User: The target is the lactose/cellobiose-specific IIB subunit of a PTS system from Lactobacillus iners.

Target sequence: MNKKVTIACTTGLSASILVTKIKQLITDDAITIESTTASQIADIIKQQKTDLLLLAPQLAYLRDQVNELILQKSNNKILVRYISIDLYSQLNANQTLEQIKKIL

Starting minibinder sequence: SDLDRLLRFVAERGRNAERAREVYDTLREQGLSEEKAMQNAMDFVLVLFMPAMPGVTKEQFIQLQSYAMGYKLDTVLRAVDRYIQ

The predicted pose of the binder on its target:
């Protein structure tokens, strides 16, 4: 089963670097991964465009707003998680992918 | 250069300047302007310092991000220095 993962940061650009690194480690079609901006998060949740939304640490202030959006859509099945500061600050693609696999 | 100032600030305070350089260089290789690459490098540097700024409120952190996206390098660096515990 193919699962879609979306990593969000402020502008999407540092997240795109991490996404590129993770794509180099993906060897099968089980996971599709992309990056996005903080401004697109509400639309992604409302339109259920991803299976797993990973938020970069600089978006910690959005925690309550994102949780509210998920709960308002009664059949929304998006999983939301944060990338730890340690993993994001190191752009650690290997450990991030390992955590994605544990979540999914 | 502004990049050298940013990276020296990061390294002198024991944080990972190499990852901040990687963010800047990668975006420049992708064709982004020096300004855009610097804005995003500064935003990334705020992540590097988050553990050292536990007293910063949500509103204060949003303000730091605004300074970075407005290319207010001196303001960002001075504010981080004030917030570091």
């Amino acid at each position: 089963m193919n699962k879609k993962v979306t990593i969000a940061c402020t502008t999407g650009l540092s997240a795109s670097i991490l996404v590129t690194k993770i794509k180099q480690l993906i060897t099968d079609d089980a996971i599709t991964i992309e990056s996005t901006t903080a401004s697109q998060i509400a639309d992604i949740i409302k339109q259920q465009k991803t299976d797993l939304l990973l938020l970069a640490p600089q978006l910690a202030y959005l925690r309550d707003q994102v949780n509210e959006l998920i709960l308002q859509k009664s059949n929304n099945k998006i999983l939301v998680r944060y990338i730890s500061i340690d993993l994001y600050s190191q752009l650690n693609a290997n450990q991030t992918l390992e955590q994605i696999k544990k979540i999914l | 250069s502004d990049l050298d100032r940013l990276l020296r600030f990061v390294a002198e305070r024991g944080r990972n300047a190499e990852r901040a350089r990687e963010v800047y260089d990668t975006l420049r290789e992708q064709g982004l302007s020096e300004e855009k690459a610097m804005q995003n490098a500064m935003d990334f540097v705020l992540v590097l310092f988050m553990p050292a700024m536990p007293g910063v409120t949500k509103e204060q952190f949003i303000q730091l991000q605004s300074y970075a996206m407005g290319y207010k390098l001196d303001t960002v660096l001075r504010a981080v220095d004030r917030y570091i515990q």

Reply: All structures and binding effects here are computed estimates, and none has been tested by experiment.

User: Does the M50H mutant bind the target more tightly than the starting design, our initial baseline?

Reply: No, predicted binding is far weaker. Met50, in the binder's third helix, rests against the target's Pro57 and Ile85, whereas with histidine the complex cannot be modelled reliably. A flexible, nonpolar chain probably suits this hydrophobic patch better than a rigid, polar ring.

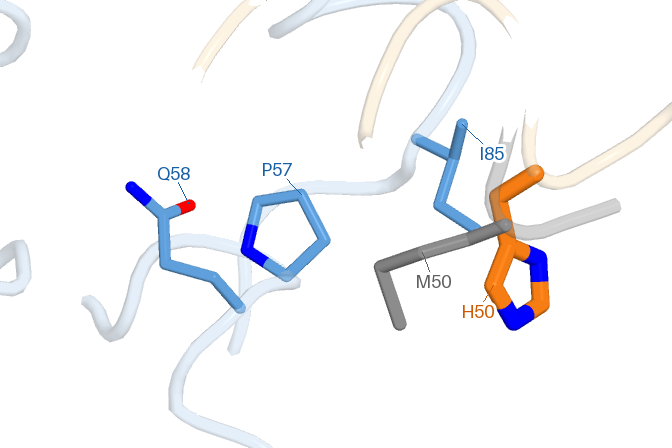
M50H near the target's Pro57, Gln58 and Ile85, with the old side chain gray, the new one orange and target residues blue. Throughout, dashed lines are the polar contacts of just the one model drawn; the text counts only contacts that most of the models share.

User: What consequence does K72L, in a binder loop, have for binding?

Reply: Binding is predicted to become weaker. Neither Lys72 nor the leucine keeps in touch with the target, so contacts don't explain the loss. The loop may simply prefer a polar residue here.

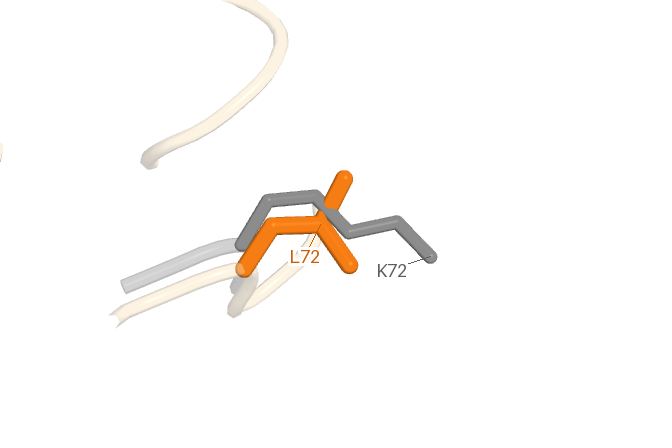
K72L, with no target residue close enough to draw.

User: What is the net effect of L48I, in the third helix?

Reply: A net gain in predicted binding, so this mutant becomes the baseline. Leu48 lies against the target's Ser89, which isoleucine only grazes, while the binder's Arg19 now reaches that serine. Isoleucine branches closer to the backbone and may let its neighbors settle differently, though the cause of the gain is uncertain.

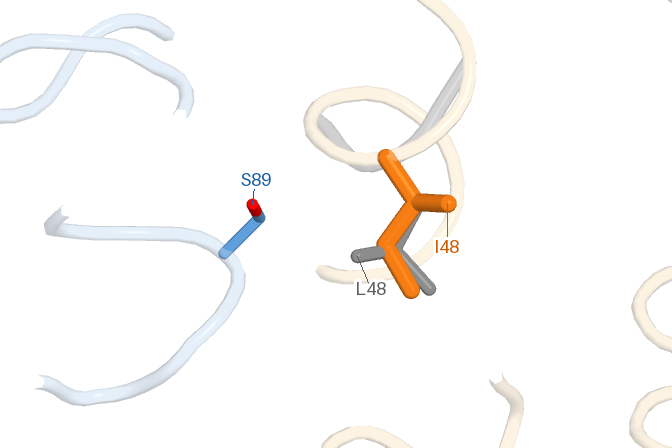
L48I beside the target's Ser89.

User: Which binds more strongly, the A79V mutant or the baseline?

Reply: Neither; they look equivalent in the predictions. Position 79, in the binder's fifth helix, has no lasting contact with the target as alanine or valine. The extra bulk seems tolerated, but the baseline keeps alanine.

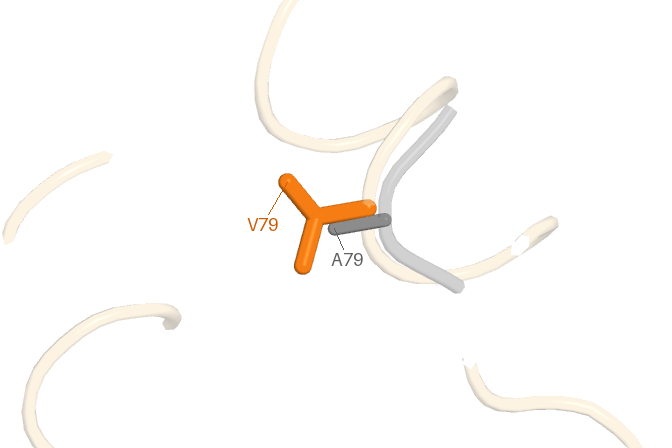
A79V, with no target residue in the immediate vicinity.

User: Does R78E, next door, retain, exceed or fall short of the baseline's binding?

Reply: It is predicted to retain it. The mutation turns a positive charge negative, but neither side chain engages the target, which is probably why the reversal matters so little. Arg78 stays.

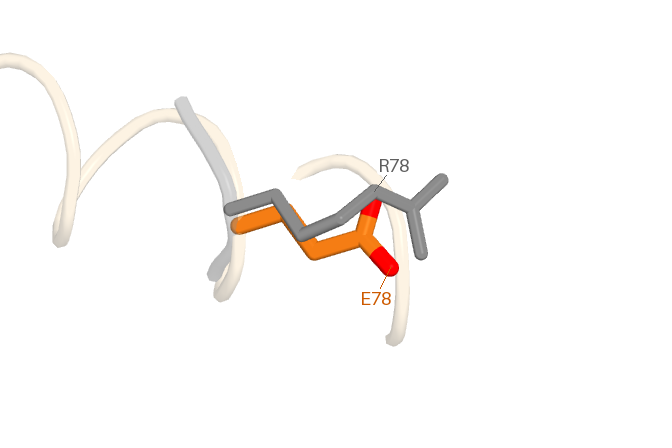
R78E, with no target residue near enough to show.

User: Does E22R, in the second helix, bind more tightly than the baseline?

Reply: No, it is expected to bind much more weakly. The binder's Glu22 forms a salt bridge with the target's Lys21, and with arginine no dependable binding arrangement emerges. The likely reason is that an attraction between opposite charges gives way to repulsion between positive ones.

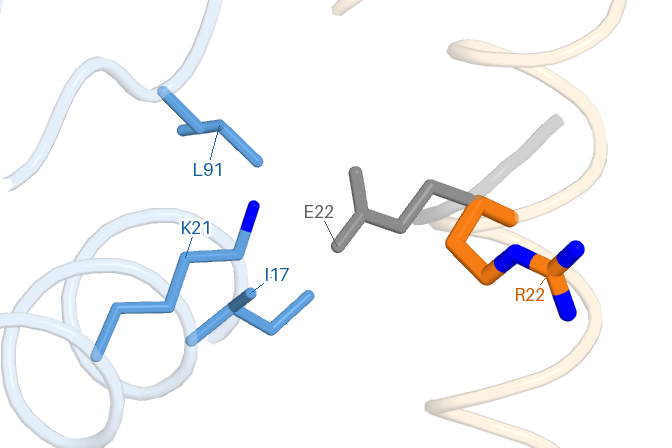
E22R with the target's Ile17, Lys21 and Leu91.

User: What does K58E, in the fourth helix, do to binding?

Reply: Predicted binding is essentially unchanged. The binder's Lys58 leans on the target's Tyr61 and hydrogen-bonds to its backbone. Glutamate loses that bond but still lies against the tyrosine, suggesting that neither the bond nor the positive charge counts for much. The baseline is kept.

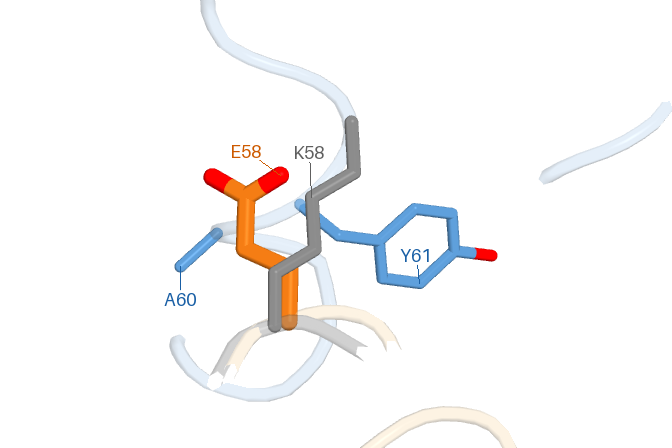
K58E beside the target's Ala60 and Tyr61.

User: What is the net effect of changing the baseline by L32V?

Reply: No net effect is predicted. Leu32, in a binder loop, touches the target's Leu13, and the shorter valine no longer does so consistently. That contact seems dispensable, perhaps because the binder's Leu27 and Asn40 also cover Leu13. The mutation is not carried forward.

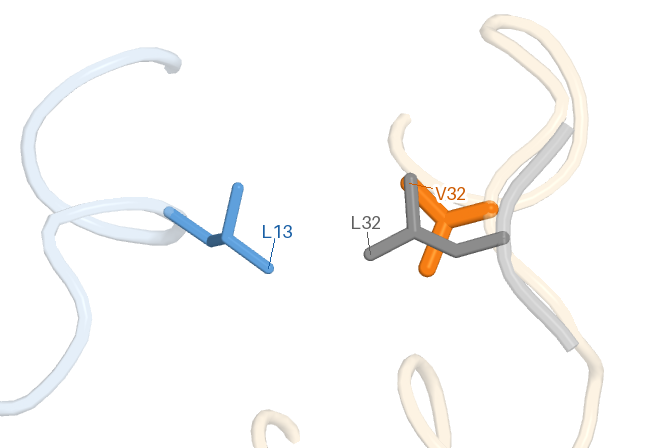
L32V near the target's Leu13.

User: How does V47T, in the third helix, rank against the baseline?

Reply: The baseline is predicted to bind far more strongly. The binder's Val47 nestles against the target's Pro57 and Gln58. Threonine has nearly the same shape, with a hydroxyl in place of a methyl, and trades that packing for a hydrogen bond to Gln58. The bond apparently cannot make up for the lost nonpolar fit.

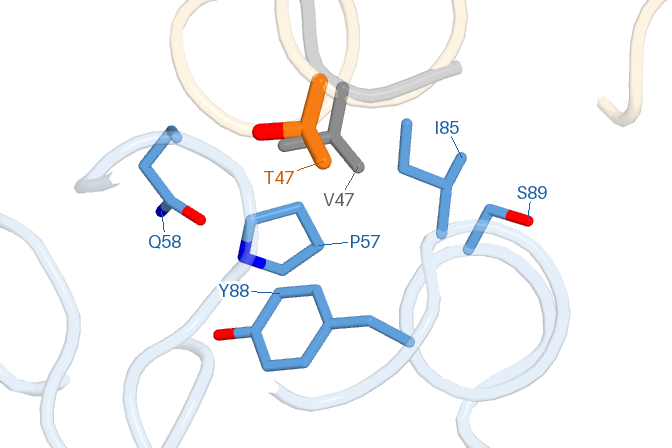
V47T among the target's Pro57, Gln58, Ile85, Tyr88 and Ser89.

User: Does N40D, in the same helix, match, exceed or fall short of the baseline?

Reply: It falls far short in the predictions. The binder's Asn40 hydrogen-bonds to the target's Thr11 and sits against Leu13, and aspartate does both too. Elsewhere, the binder's Arg19 slips off the target's Ser89, but these contacts hardly explain so large a loss. One possibility is that a negative charge is costly to shelter from water beside Leu13.

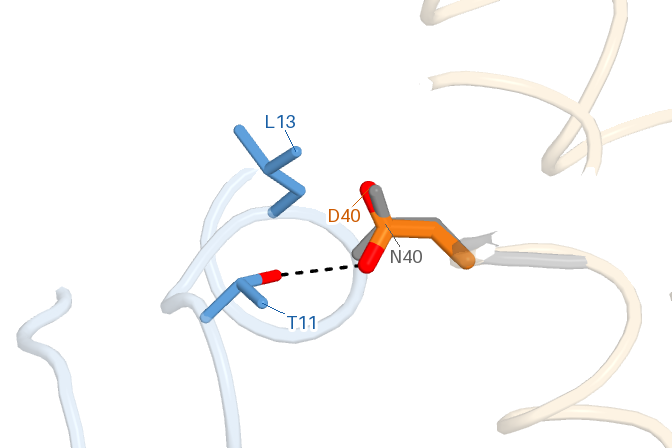
N40D with the target's Thr11 and Leu13.

User: Is the T26V mutant a tighter binder than the baseline?

Reply: No, modelled binding is about the same, and Thr26 stays. Both threonine and valine at this second-helix position meet the target's Ile17, so shape seems to matter more than the hydroxyl. The binder's Arg19 leaves the target's Ser89, and its Gln65 loses a hydrogen bond to the target's Thr10, at no evident net cost.

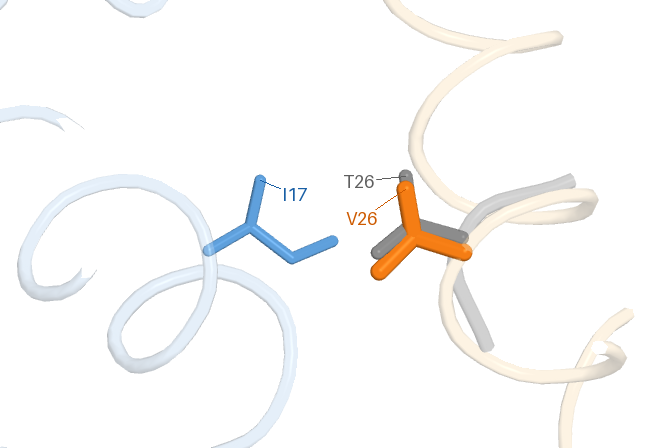
T26V beside the target's Ile17.

User: What consequence does R19T have?

Reply: Essentially none for predicted binding. Arg19, in the binder's second helix, lies along the target's Ser89, Gln90 and Leu91. Threonine keeps these contacts and adds a hydrogen bond to the Ser89 backbone. The binder's Glu22 and Phe44 pick up the target's Leu91 and Ser14, respectively, while its Leu32 leaves Leu13 and its Gln65 loses a bond to the Gln58 backbone. Gains and losses may cancel, and the baseline stands.

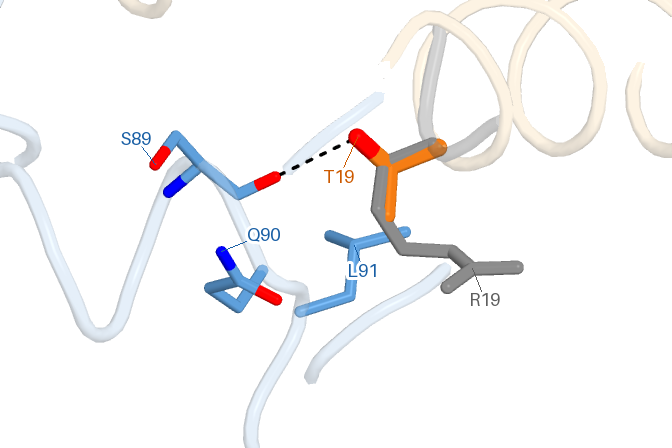
R19T alongside the target's Ser89, Gln90 and Leu91.

User: What is the net effect of E22Q?

Reply: A large net loss in predicted binding. Glutamine is about the size of the binder's Glu22 but neutral, so the salt bridge disappears and it only brushes the target's Lys21 and Leu91. The binder's Arg19 leaves Ser89 and bonds to the target's Gln90 backbone, which does not rescue the mutant. Taken with E22R, this suggests that the negative charge itself matters.

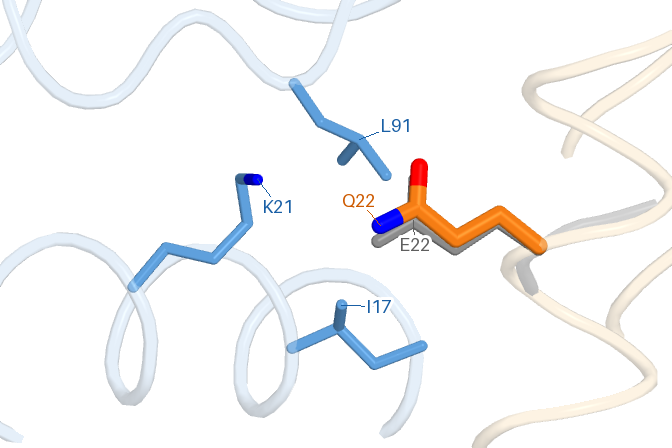
E22Q with the target's Ile17, Lys21 and Leu91.

User: Which binds more strongly, V80L or the baseline?

Reply: The mutant appears stronger in the predictions and becomes the baseline, joining V80L to L48I. Neither valine nor leucine at this fifth-helix position holds a target contact. The binder even loses the contact of Arg19 with the target's Ser89 and the bond from Gln65 to the target's Thr10, so the interface offers no explanation. Leucine favors helices more than valine does and might steady the binder's fold.

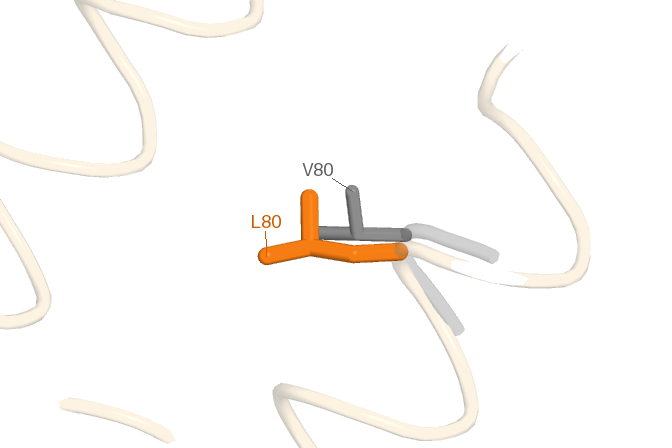
V80L, with no target residue close enough to appear.

User: Does V76F, also in the fifth helix, retain, exceed or fall short of the baseline's binding?

Reply: It is predicted to exceed it, and V76F is added to the baseline. Like valine, the phenylalanine makes no sustained target contact. However, the binder's Asp43 now presses against the target's Thr10, and its Val47 reaches Tyr88 and Ser89. The larger ring may act indirectly, adjusting the binder's internal packing so that the third helix sits more snugly on the target.

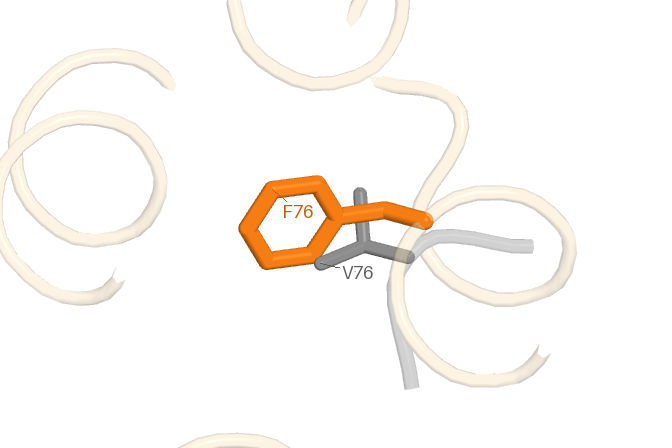
V76F, with no target residue nearby to draw.

User: Does K58S bind more tightly than the baseline?

Reply: No, computed binding is essentially unchanged, so Lys58 remains. Lysine lies against the target's Tyr61, while the short serine scarcely reaches it, and the binder's Gln65 also stops resting on that ring. Together with K58E, this suggests that position 58 is forgiving of both charge and length.

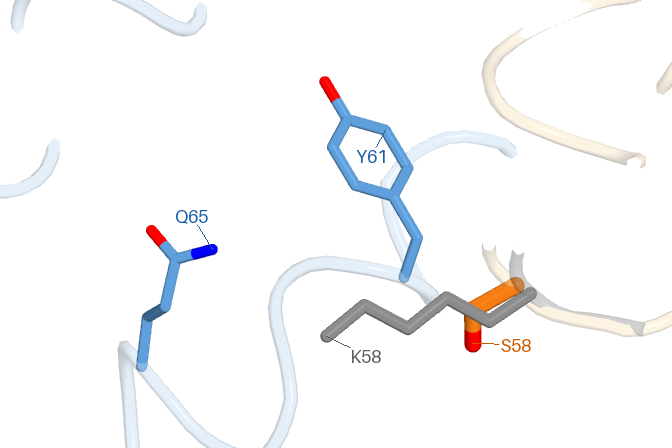
K58S near the target's Tyr61 and Gln65.

User: What does V47F do to binding?

Reply: Predicted binding becomes much weaker. The binder's Val47 now contacts the target's Pro57, Gln58, Tyr88 and Ser89, and phenylalanine touches the same residues. But the binder's Asp43 and Gln65 lose their packing against the target's Thr10, and Gln65 loses a hydrogen bond to Tyr61. The ring probably props the surfaces apart. With V47T, this points to a site that needs a side chain both small and nonpolar.

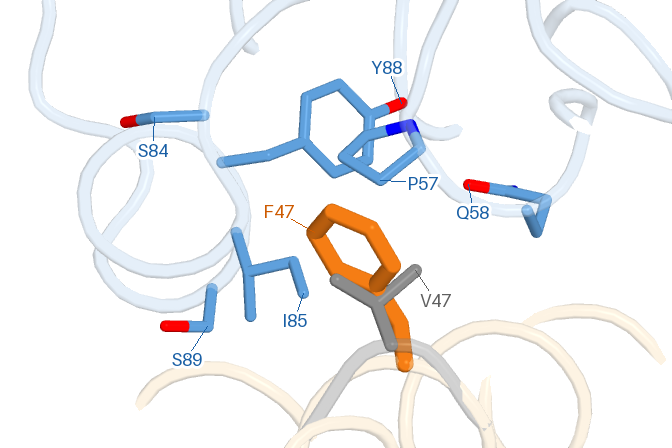
V47F among the target's Pro57, Gln58, Ser84, Ile85, Tyr88 and Ser89.

User: What is the net effect of L27R, in the second helix?

Reply: A large net loss is predicted. The binder's Leu27 fits against the target's Leu13 and Ile17. Arginine still touches Leu13 and forms hydrogen bonds to its backbone and to Ser16, but it gives up Ile17, and the binder's Gln65 stops packing against the target's Thr10. The new bonds seem poor compensation for putting a charge on a hydrophobic patch.

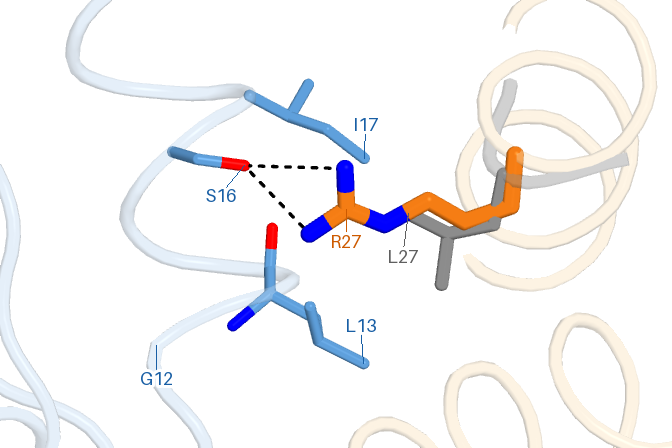
L27R with the target's Gly12, Leu13, Ser16 and Ile17.

User: How does I62V, in the fourth helix, rank against the baseline?

Reply: They look equivalent in predicted binding. The binder's Ile62 rests on the target's Tyr61, and valine, one carbon smaller, keeps that contact. The extra methyl apparently adds little, and the baseline is unchanged.

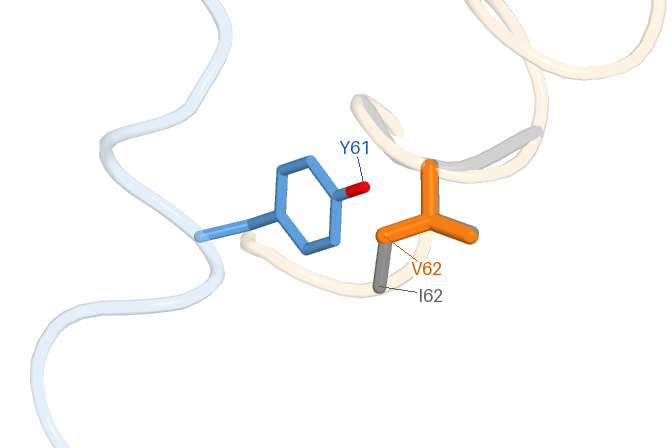
I62V beside the target's Tyr61.

User: Which design is best overall?

Reply: The one carrying L48I, V76F and V80L. It is predicted to bind far better than the starting design, with a confidently modelled interface. None of the three new side chains makes a firm target contact in that model, so their benefit is probably indirect.

Final sequence: SDLDRLLRFVAERGRNAERAREVYDTLREQGLSEEKAMQNAMDFVLVIFMPAMPGVTKEQFIQLQSYAMGYKLDTFLRALDRYIQ

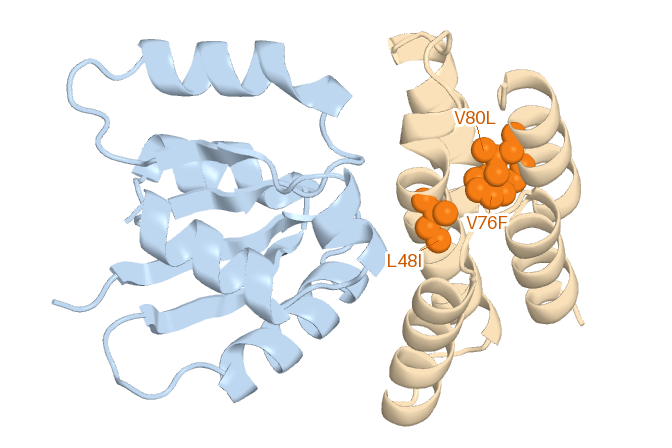
The whole final complex, with the target pale blue, the binder pale orange and side chains that differ from the start shown as orange spheres.

User: What does this target want from a binder?

Reply: The predictions favor nonpolar packing supported by well-placed polar groups. On the binder, that means a small hydrophobic residue like Val47 against the target's Pro57, Gln58, Tyr88 and Ser89, a flexible nonpolar one like Met50 against Pro57 and Ile85, and Leu27 over Leu13 and Ile17. They also favor a negative charge at binder position 22, facing the target's Lys21, and a neutral amide at 40, bonding to Thr11.

The binder's Phe44 covers the target's Tyr88, Ser89 and Leu91, and its Asp43 and Gln65 hydrogen-bond to Thr10, though these residues were never varied. Binder positions 19, 26, 32, 58 and 62 tolerate the substitutions tried. Behind the interface, the predictions favor Ile48, larger hydrophobic residues at 76 and 80, and lysine over leucine at 72.

They argue against removing or reversing the charge at 22, introducing one at 27 or 40, putting histidine at 50, and making 47 polar or bulky. At the hydrophobic sites tested, new hydrogen bonds do not make up for lost packing in the models.